# Reading the interface of a minibinder against YbgC

The starting design is a helical minibinder of 76 residues, modelled against the acyl-CoA thioester hydrolase YbgC from Muribaculaceae. Its N-terminal loop runs along a target strand, and its first two helices cover the neighbouring surface. All structures and binding effects here come from computation, not from laboratory measurement.

Target sequence: MNIPEAKFEFHHRTPVQTRFNDVDMFGHLNNSVYMQFADLAKMHYFRQFMGGEFDPRRLGVVVANINCDFYAPAYIDDRLEVLTAVVSIANSSLVMEQRIIDERSQVKCICRTVMVGFNVATAQAEPISNQWRRDLSAYEGRELSK

Starting binder: SIDYIIEAFLPLLLYQDNITEEDIKYVRRFIEIQEKMYEKNKDKMSPKQKKMMLDSIKESKEVEKKVVKKYKEQNQ

The predicted pose of the binder on its target:
């Protein structure tokens, strides 16, 4: 299995708990559950910049593309975490990478999400705000702007 | 230019302690945007793109039902 190495450090970890109904008849985690875990981790990641309250209306970005690669099955007894990082920020978009790993750091799934600056109320595309650029770059500890 | 949008973090509204009328308006506005983008662009979409967009709209509408249900339960 050829798992790409990250060229950056992940600073955000979200522990997630599997439930009996999360697995199929072979004991493998359903792919939809991986997406739910990734979404939960996105909330925790962004809310740290929003005073601990998550409000999609204040977020200023929406999702334009998601690509997920599955590398290994996860089982009900696995202790899973979602690693989340913003990789890069362009003028009107950003790329987020998430990895779902077990307690031995084995990668189960890698999701890459392209988010675009967008005002839902006006239905208008917008640049990624300077506030987001500063907050995300400071958190990730590196220059994210292209 | 943005031709279509597949998600606006709608399911994450269900993790809030309180659902507001503004949250419901946000969900409905997003669905309206998705439907307008689909209608505007459907003749340029591949069958795979159409399915992805229609599935996304369906999921948004299912989330709307859950958000509205939670709002009503909070205001009983």

In the binder's loop, Ile6 and Glu7 form backbone hydrogen bonds with target Val63. On helix 1, Phe9 sits among the target's Lys42, Phe54, Pro56, Leu59, Val61, Val63 and Met115. Helix 2 reaches target Arg57 and the stretch from Phe118 to Ala123. Each trial is compared with the parent sequence, meaning the best design so far.

## Where the loop meets helix 1

Per the model, F9Q, the first trial, probably impairs recognition of the target severely. The variant has no reliable pose, so its contacts are unknown. Binder Phe9 occupies a largely hydrophobic pocket, and a polar amide is presumably a poor substitute for its ring.

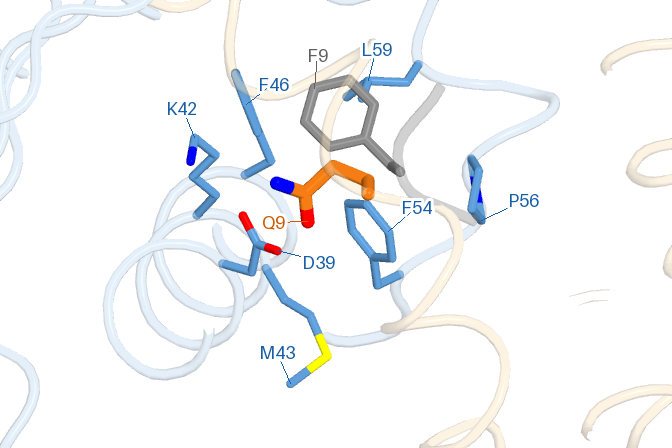
F9Q laid onto the parent's pose near target Lys42, Phe54, Pro56 and Leu59, with the old side chain gray, the new one orange and target residues blue. Here and below, any dashes link polar atoms that lie close in one sampled model; the text follows the consensus of the predictions, so the two can differ.

Trial 2 is A8P, and its predicted status is affinity retained, with the parent sequence staying in place. Binder Ala8 touches target Val62, whereas proline rests against Asp39 and Val63. Binder Tyr4 also picks up target Ala64, and Phe9 picks up Met43, but the rearrangement brings no clear benefit.

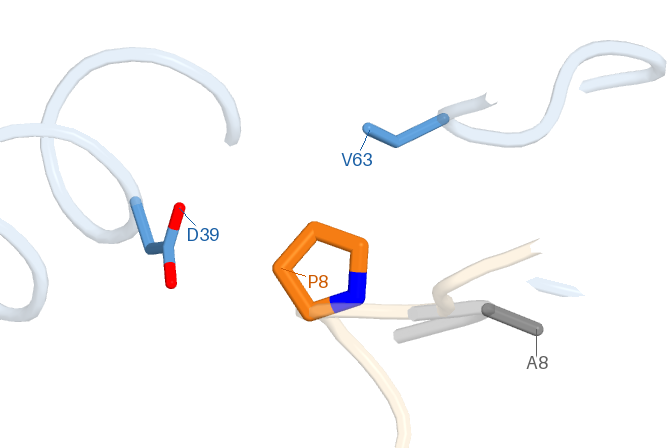
A8P beside target Asp39 and Val63, with the old binder laid onto the new pose.

With F9Y, in trial 3, the binder is predicted to grip far worse, and no convincing complex emerges. Tyrosine only adds a hydroxyl, so the pocket around target Phe54 and Leu59 may lack either the room or a hydrogen-bond partner for it.

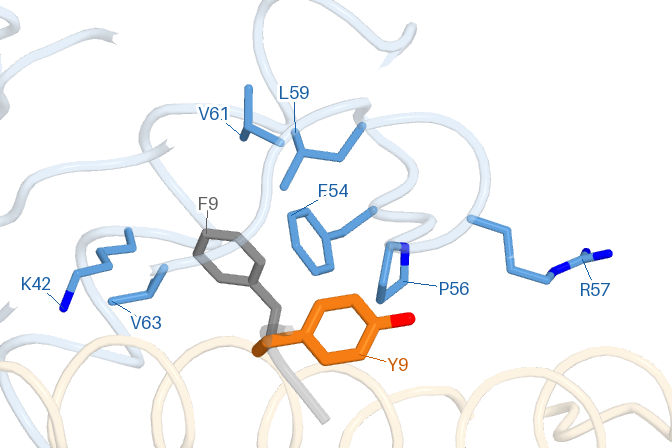
F9Y laid onto the parent's pose among target Lys42, Phe54, Pro56 and Val63.

## The helices and their flanking contacts

Once I33E is in the sequence, in trial 4, expected affinity is much lower. Binder Ile33 lies on the target's Phe118, Val120 and Ala123. Glutamate would bring charge to that nonpolar patch, which may be why the model cannot place the variant.

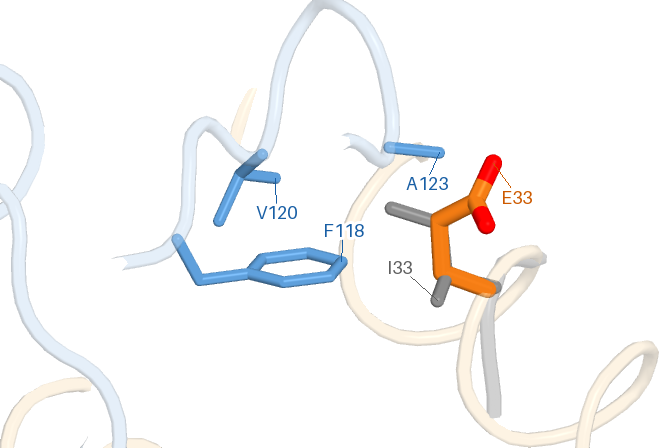
I33E laid onto the parent's pose by target Phe118, Val120 and Ala123.

Trial 5 combines L12A, R29K and I33V, and the computed outcome is strongly negative for binding. In the parent, binder Leu12 covers target Met43 and Phe54, while Arg29 hydrogen-bonds to the backbone of target Val120 and Ala121. Two hydrophobic side chains shrink and the guanidinium disappears, so the lost pose cannot be pinned on one change.

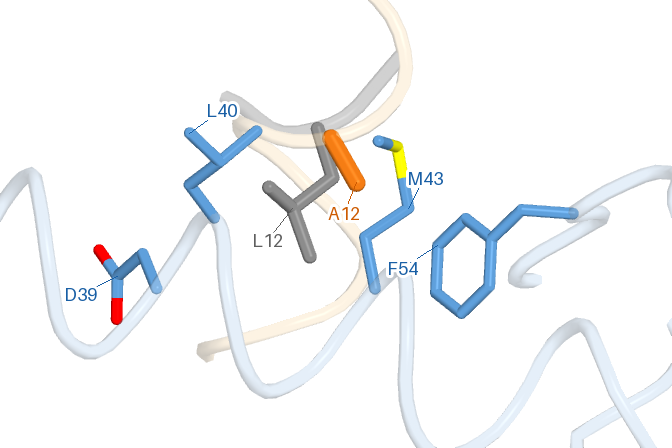
L12A laid onto the parent's pose near target Leu40, Met43 and Phe54.

Consider trial 6, with L13E, E22K and R29Q, which is predicted to worsen binding sharply and leaves the pose uncertain. Binder Leu13 loses the nonpolar side chain that meets target Pro56, position 22 turns positive near target Arg57, and glutamine may fall short of the backbone that binder Arg29 reaches. Any of these could contribute.

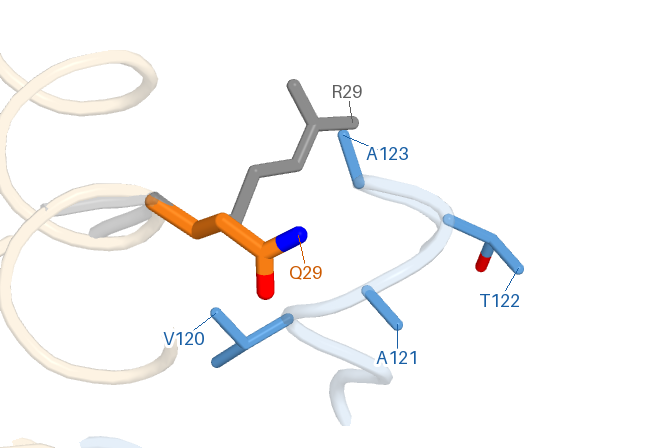
R29Q laid onto the parent's pose beside target Val120 through Ala123.

Per the model, the E22W, Y26H and F30Y of trial 7 probably do major harm to recognition. Binder Glu22 only grazes target Arg57, but Tyr26 lies against Pro56, Arg57 and Val120, and Phe30 also meets Val120. More polar rings might suit this surface less, though with three changes and no dependable pose that is a guess.

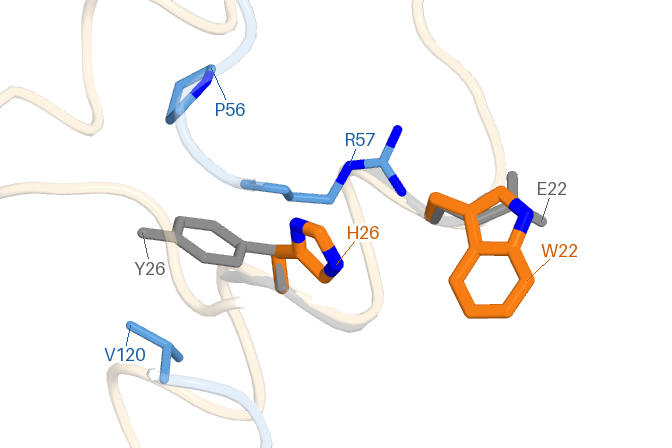
Y26H and E22W laid onto the parent's pose near target Pro56, Arg57 and Val120.

For I33D, trial 8, the predicted status is affinity greatly diminished, again without a credible pose. Both acids now fare badly at binder position 33, suggesting that the patch around target Phe118 rejects negative charge at either length.

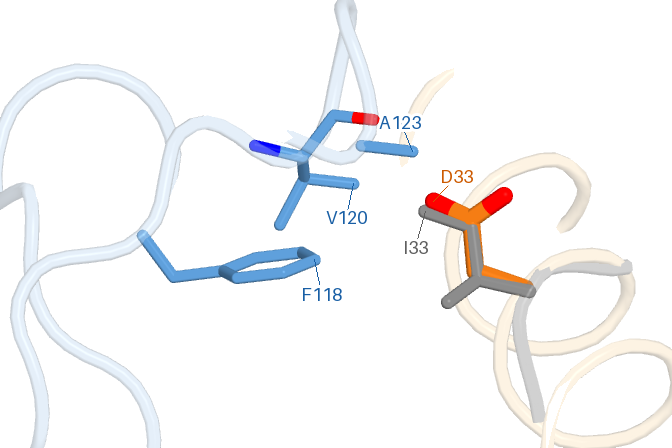
I33D laid onto the parent's pose against target Phe118, Val120 and Ala123.

## The N-terminal loop and its surroundings

With A8Q, in trial 9, the modelled grip is far worse and the binder has no settled position. Alanine and proline both fit beside the target strand at Val62 and Val63, so glutamine may be too long or too polar for the space.

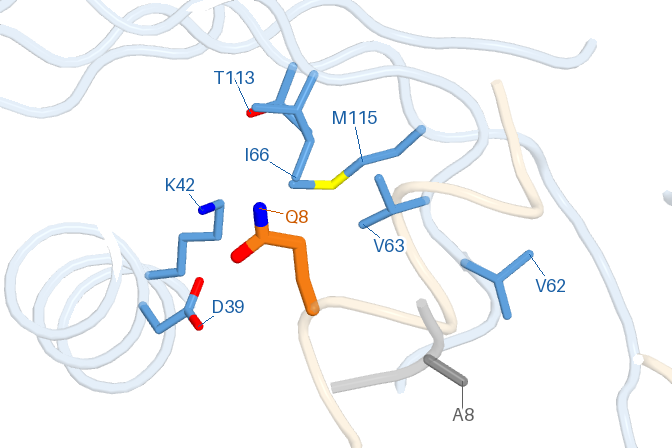
A8Q laid onto the parent's pose near target Asp39, Lys42, Val62 and Val63.

Once Y4F, A8P and Y15E are in together, in trial 10, predicted affinity is higher, and this becomes the parent sequence. Binder Phe4 rests on target Ala64, where the starting tyrosine has no steady contact, and Pro8 meets Asp39 and Val63. Glu15 gives up the tyrosine's contact with target Leu40. Binder Phe9 trades target Met115 for Met43, and Tyr26 leaves Pro56. Since A8P alone is neutral, the gain seems to need at least one of the other changes.

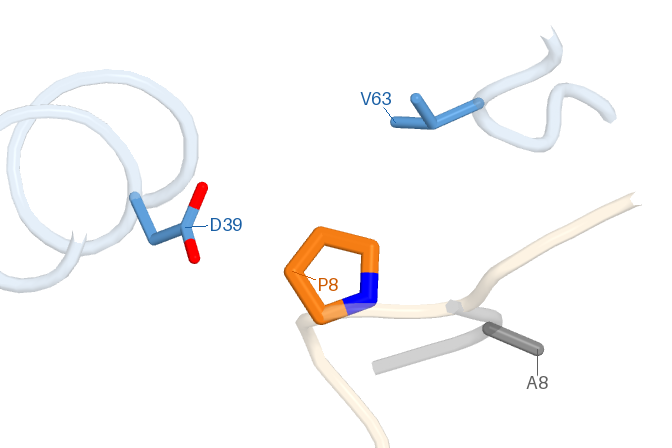
A8P beside target Asp39 and Val63, with the old binder laid onto the new pose.

Trial 11 tests D23F, and the computed outcome is flat for binding, so it is not kept. Binder Asp23 loses its salt bridge to target Arg57, and phenylalanine merely brushes Pro56 and Arg57. Contacts along helix 1 shuffle too. Either the salt bridge matters little or that repacking offsets its loss.

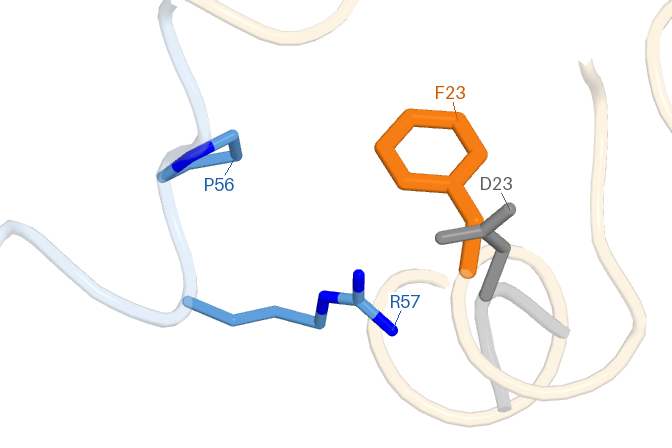
D23F next to target Pro56 and Arg57.

Consider P8A, trial 12, which worsens predicted binding dramatically. The binder gives up the proline lying on target Asp39 and Val63, and no trustworthy pose remains. Alanine serves in the starting design, so the need for proline depends on context. Its rigidity may hold the loop in place once Phe4 and Glu15 are present in the binder.

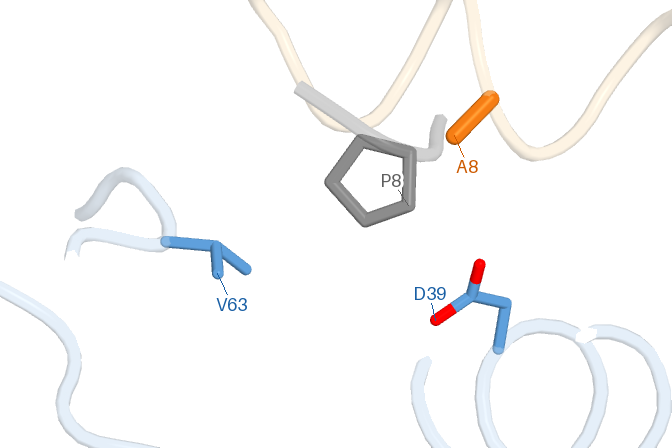
P8A next to target Asp39 and Val63.

## Helix 3 and the main binding face

Per the model, S60N in trial 13 probably enhances recognition, and it is carried forward. Neither serine nor asparagine at this helix 3 position touches the target steadily. Elsewhere, binder Phe30 gains target Val62 and Pro8 loses Val63. The effect may be indirect, as the contacts do not explain it.

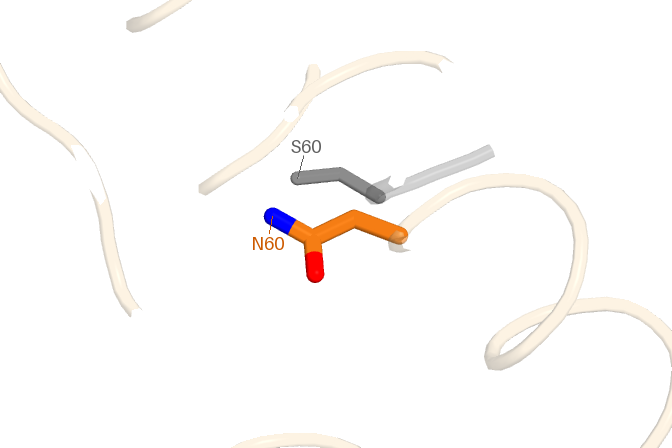
S60N, with no target residue close enough to be drawn.

Trial 14 brings F4G, E7A and Y26A, with a predicted status of affinity heavily diminished. Binder Glu7 is only lightly engaged by now, but Phe4 covers target Ala64 and Tyr26 covers Arg57 and Val120. Removing both rings and loosening the loop with glycine could account for the lost pose, though no change is isolated.

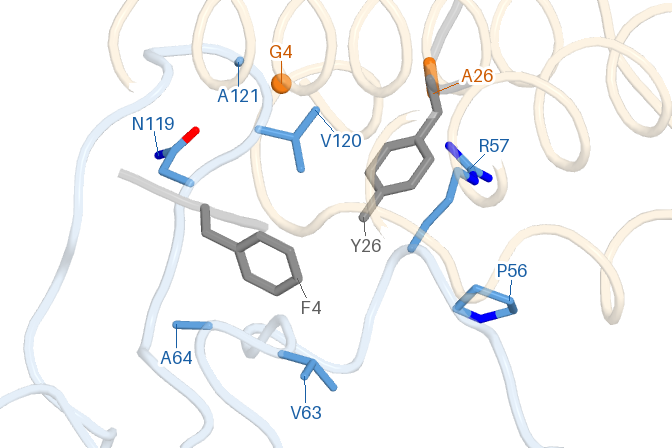
F4G and Y26A laid onto the parent's pose near target Arg57, Ala64 and Val120.

With F9Y, L10I and R29Y, in trial 15, the binder is expected to grip far worse and cannot be placed reliably. Binder Leu10 hardly reaches target Pro56, while replacing Arg29 removes the group that bonds to the target backbone. F9Y is damaging alone in the starting design, so it could be enough here.

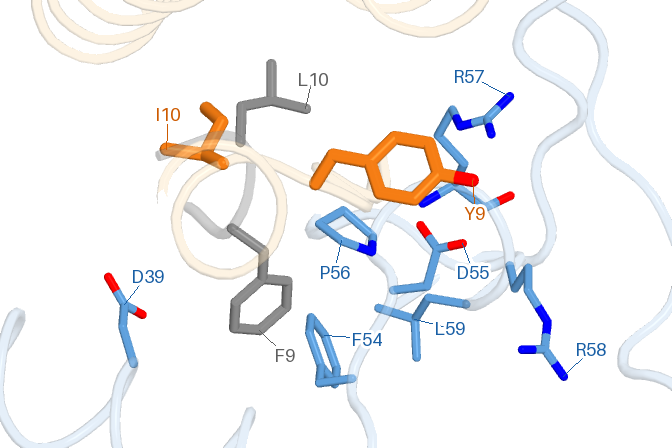
F9Y and L10I laid onto the parent's pose near target Phe54, Pro56 and Leu59.

## Polar residues at the rim

Once Q16K is in, in trial 16, predicted affinity is essentially unchanged, and the parent sequence stays. Binder Gln16 skims target Asp55, whereas lysine ends up near the like-charged Arg57. Any repulsion appears to cost little.

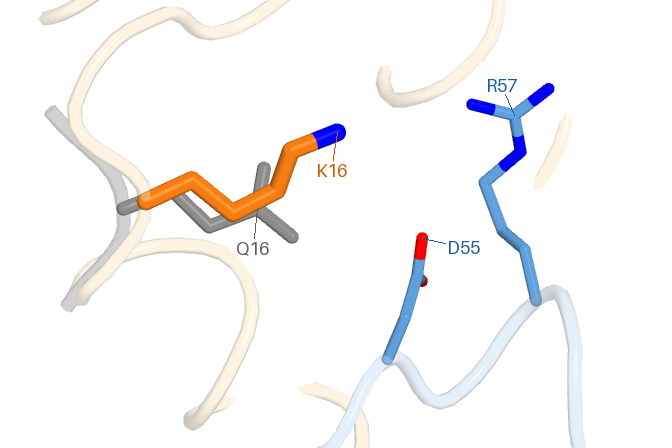
Q16K near target Asp55 and Arg57.

Trial 17 is E7N, and the computed outcome is positive for binding, so it is kept. Binder Glu7 lightly touches target Pro56, Val61 and Val62, and asparagine only brushes Val62. Removing charge beside nonpolar residues may help, but no new contact at this position explains the gain.

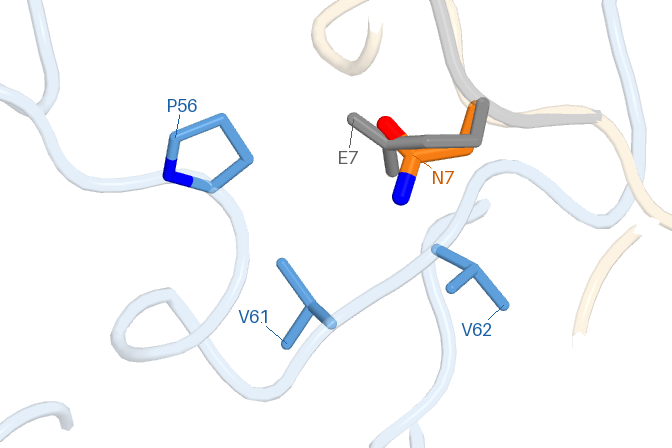
E7N beside target Pro56, Val61 and Val62.

## What this target wants

The best design carries Y4F, E7N, A8P, Y15E and S60N. It has a confidently modelled interface and is predicted to bind far better than the start.

Final binder: SIDFIINPFLPLLLEQDNITEEDIKYVRRFIEIQEKMYEKNKDKMSPKQKKMMLDSIKENKEVEKKVVKKYKEQNQ

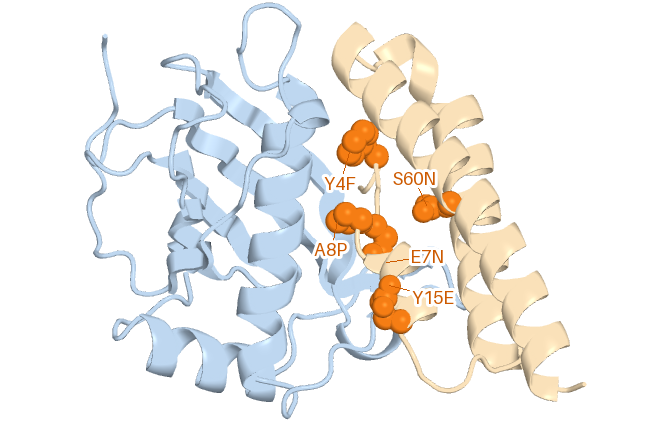
The whole final complex, with the target pale blue, the binder pale orange and side chains that differ from the start as orange spheres.

The predictions favor a hydrophobic centre, with binder Phe9 in the pocket at target Phe54 and Leu59, and Ile33 on Phe118, Val120 and Ala123. Along the strand, they favor a loop that pairs binder Ile6 with the backbone of target Val63 and includes Phe4, a neutral Asn7 and, in this background, Pro8.

Binder Leu12, Leu13, Tyr26 and Phe30 supply further packing, and Arg29 bonds to the target backbone. These look worth keeping, though they are only changed in combinations. Binder positions 16 and 23 each tolerate the substitution tried, and Asn60 helps for unclear reasons. The clearest things to avoid in the binder are glutamine or tyrosine at position 9, an acid at 33, glutamine at 8, and a return to Ala8 once Phe4 and Glu15 are in place.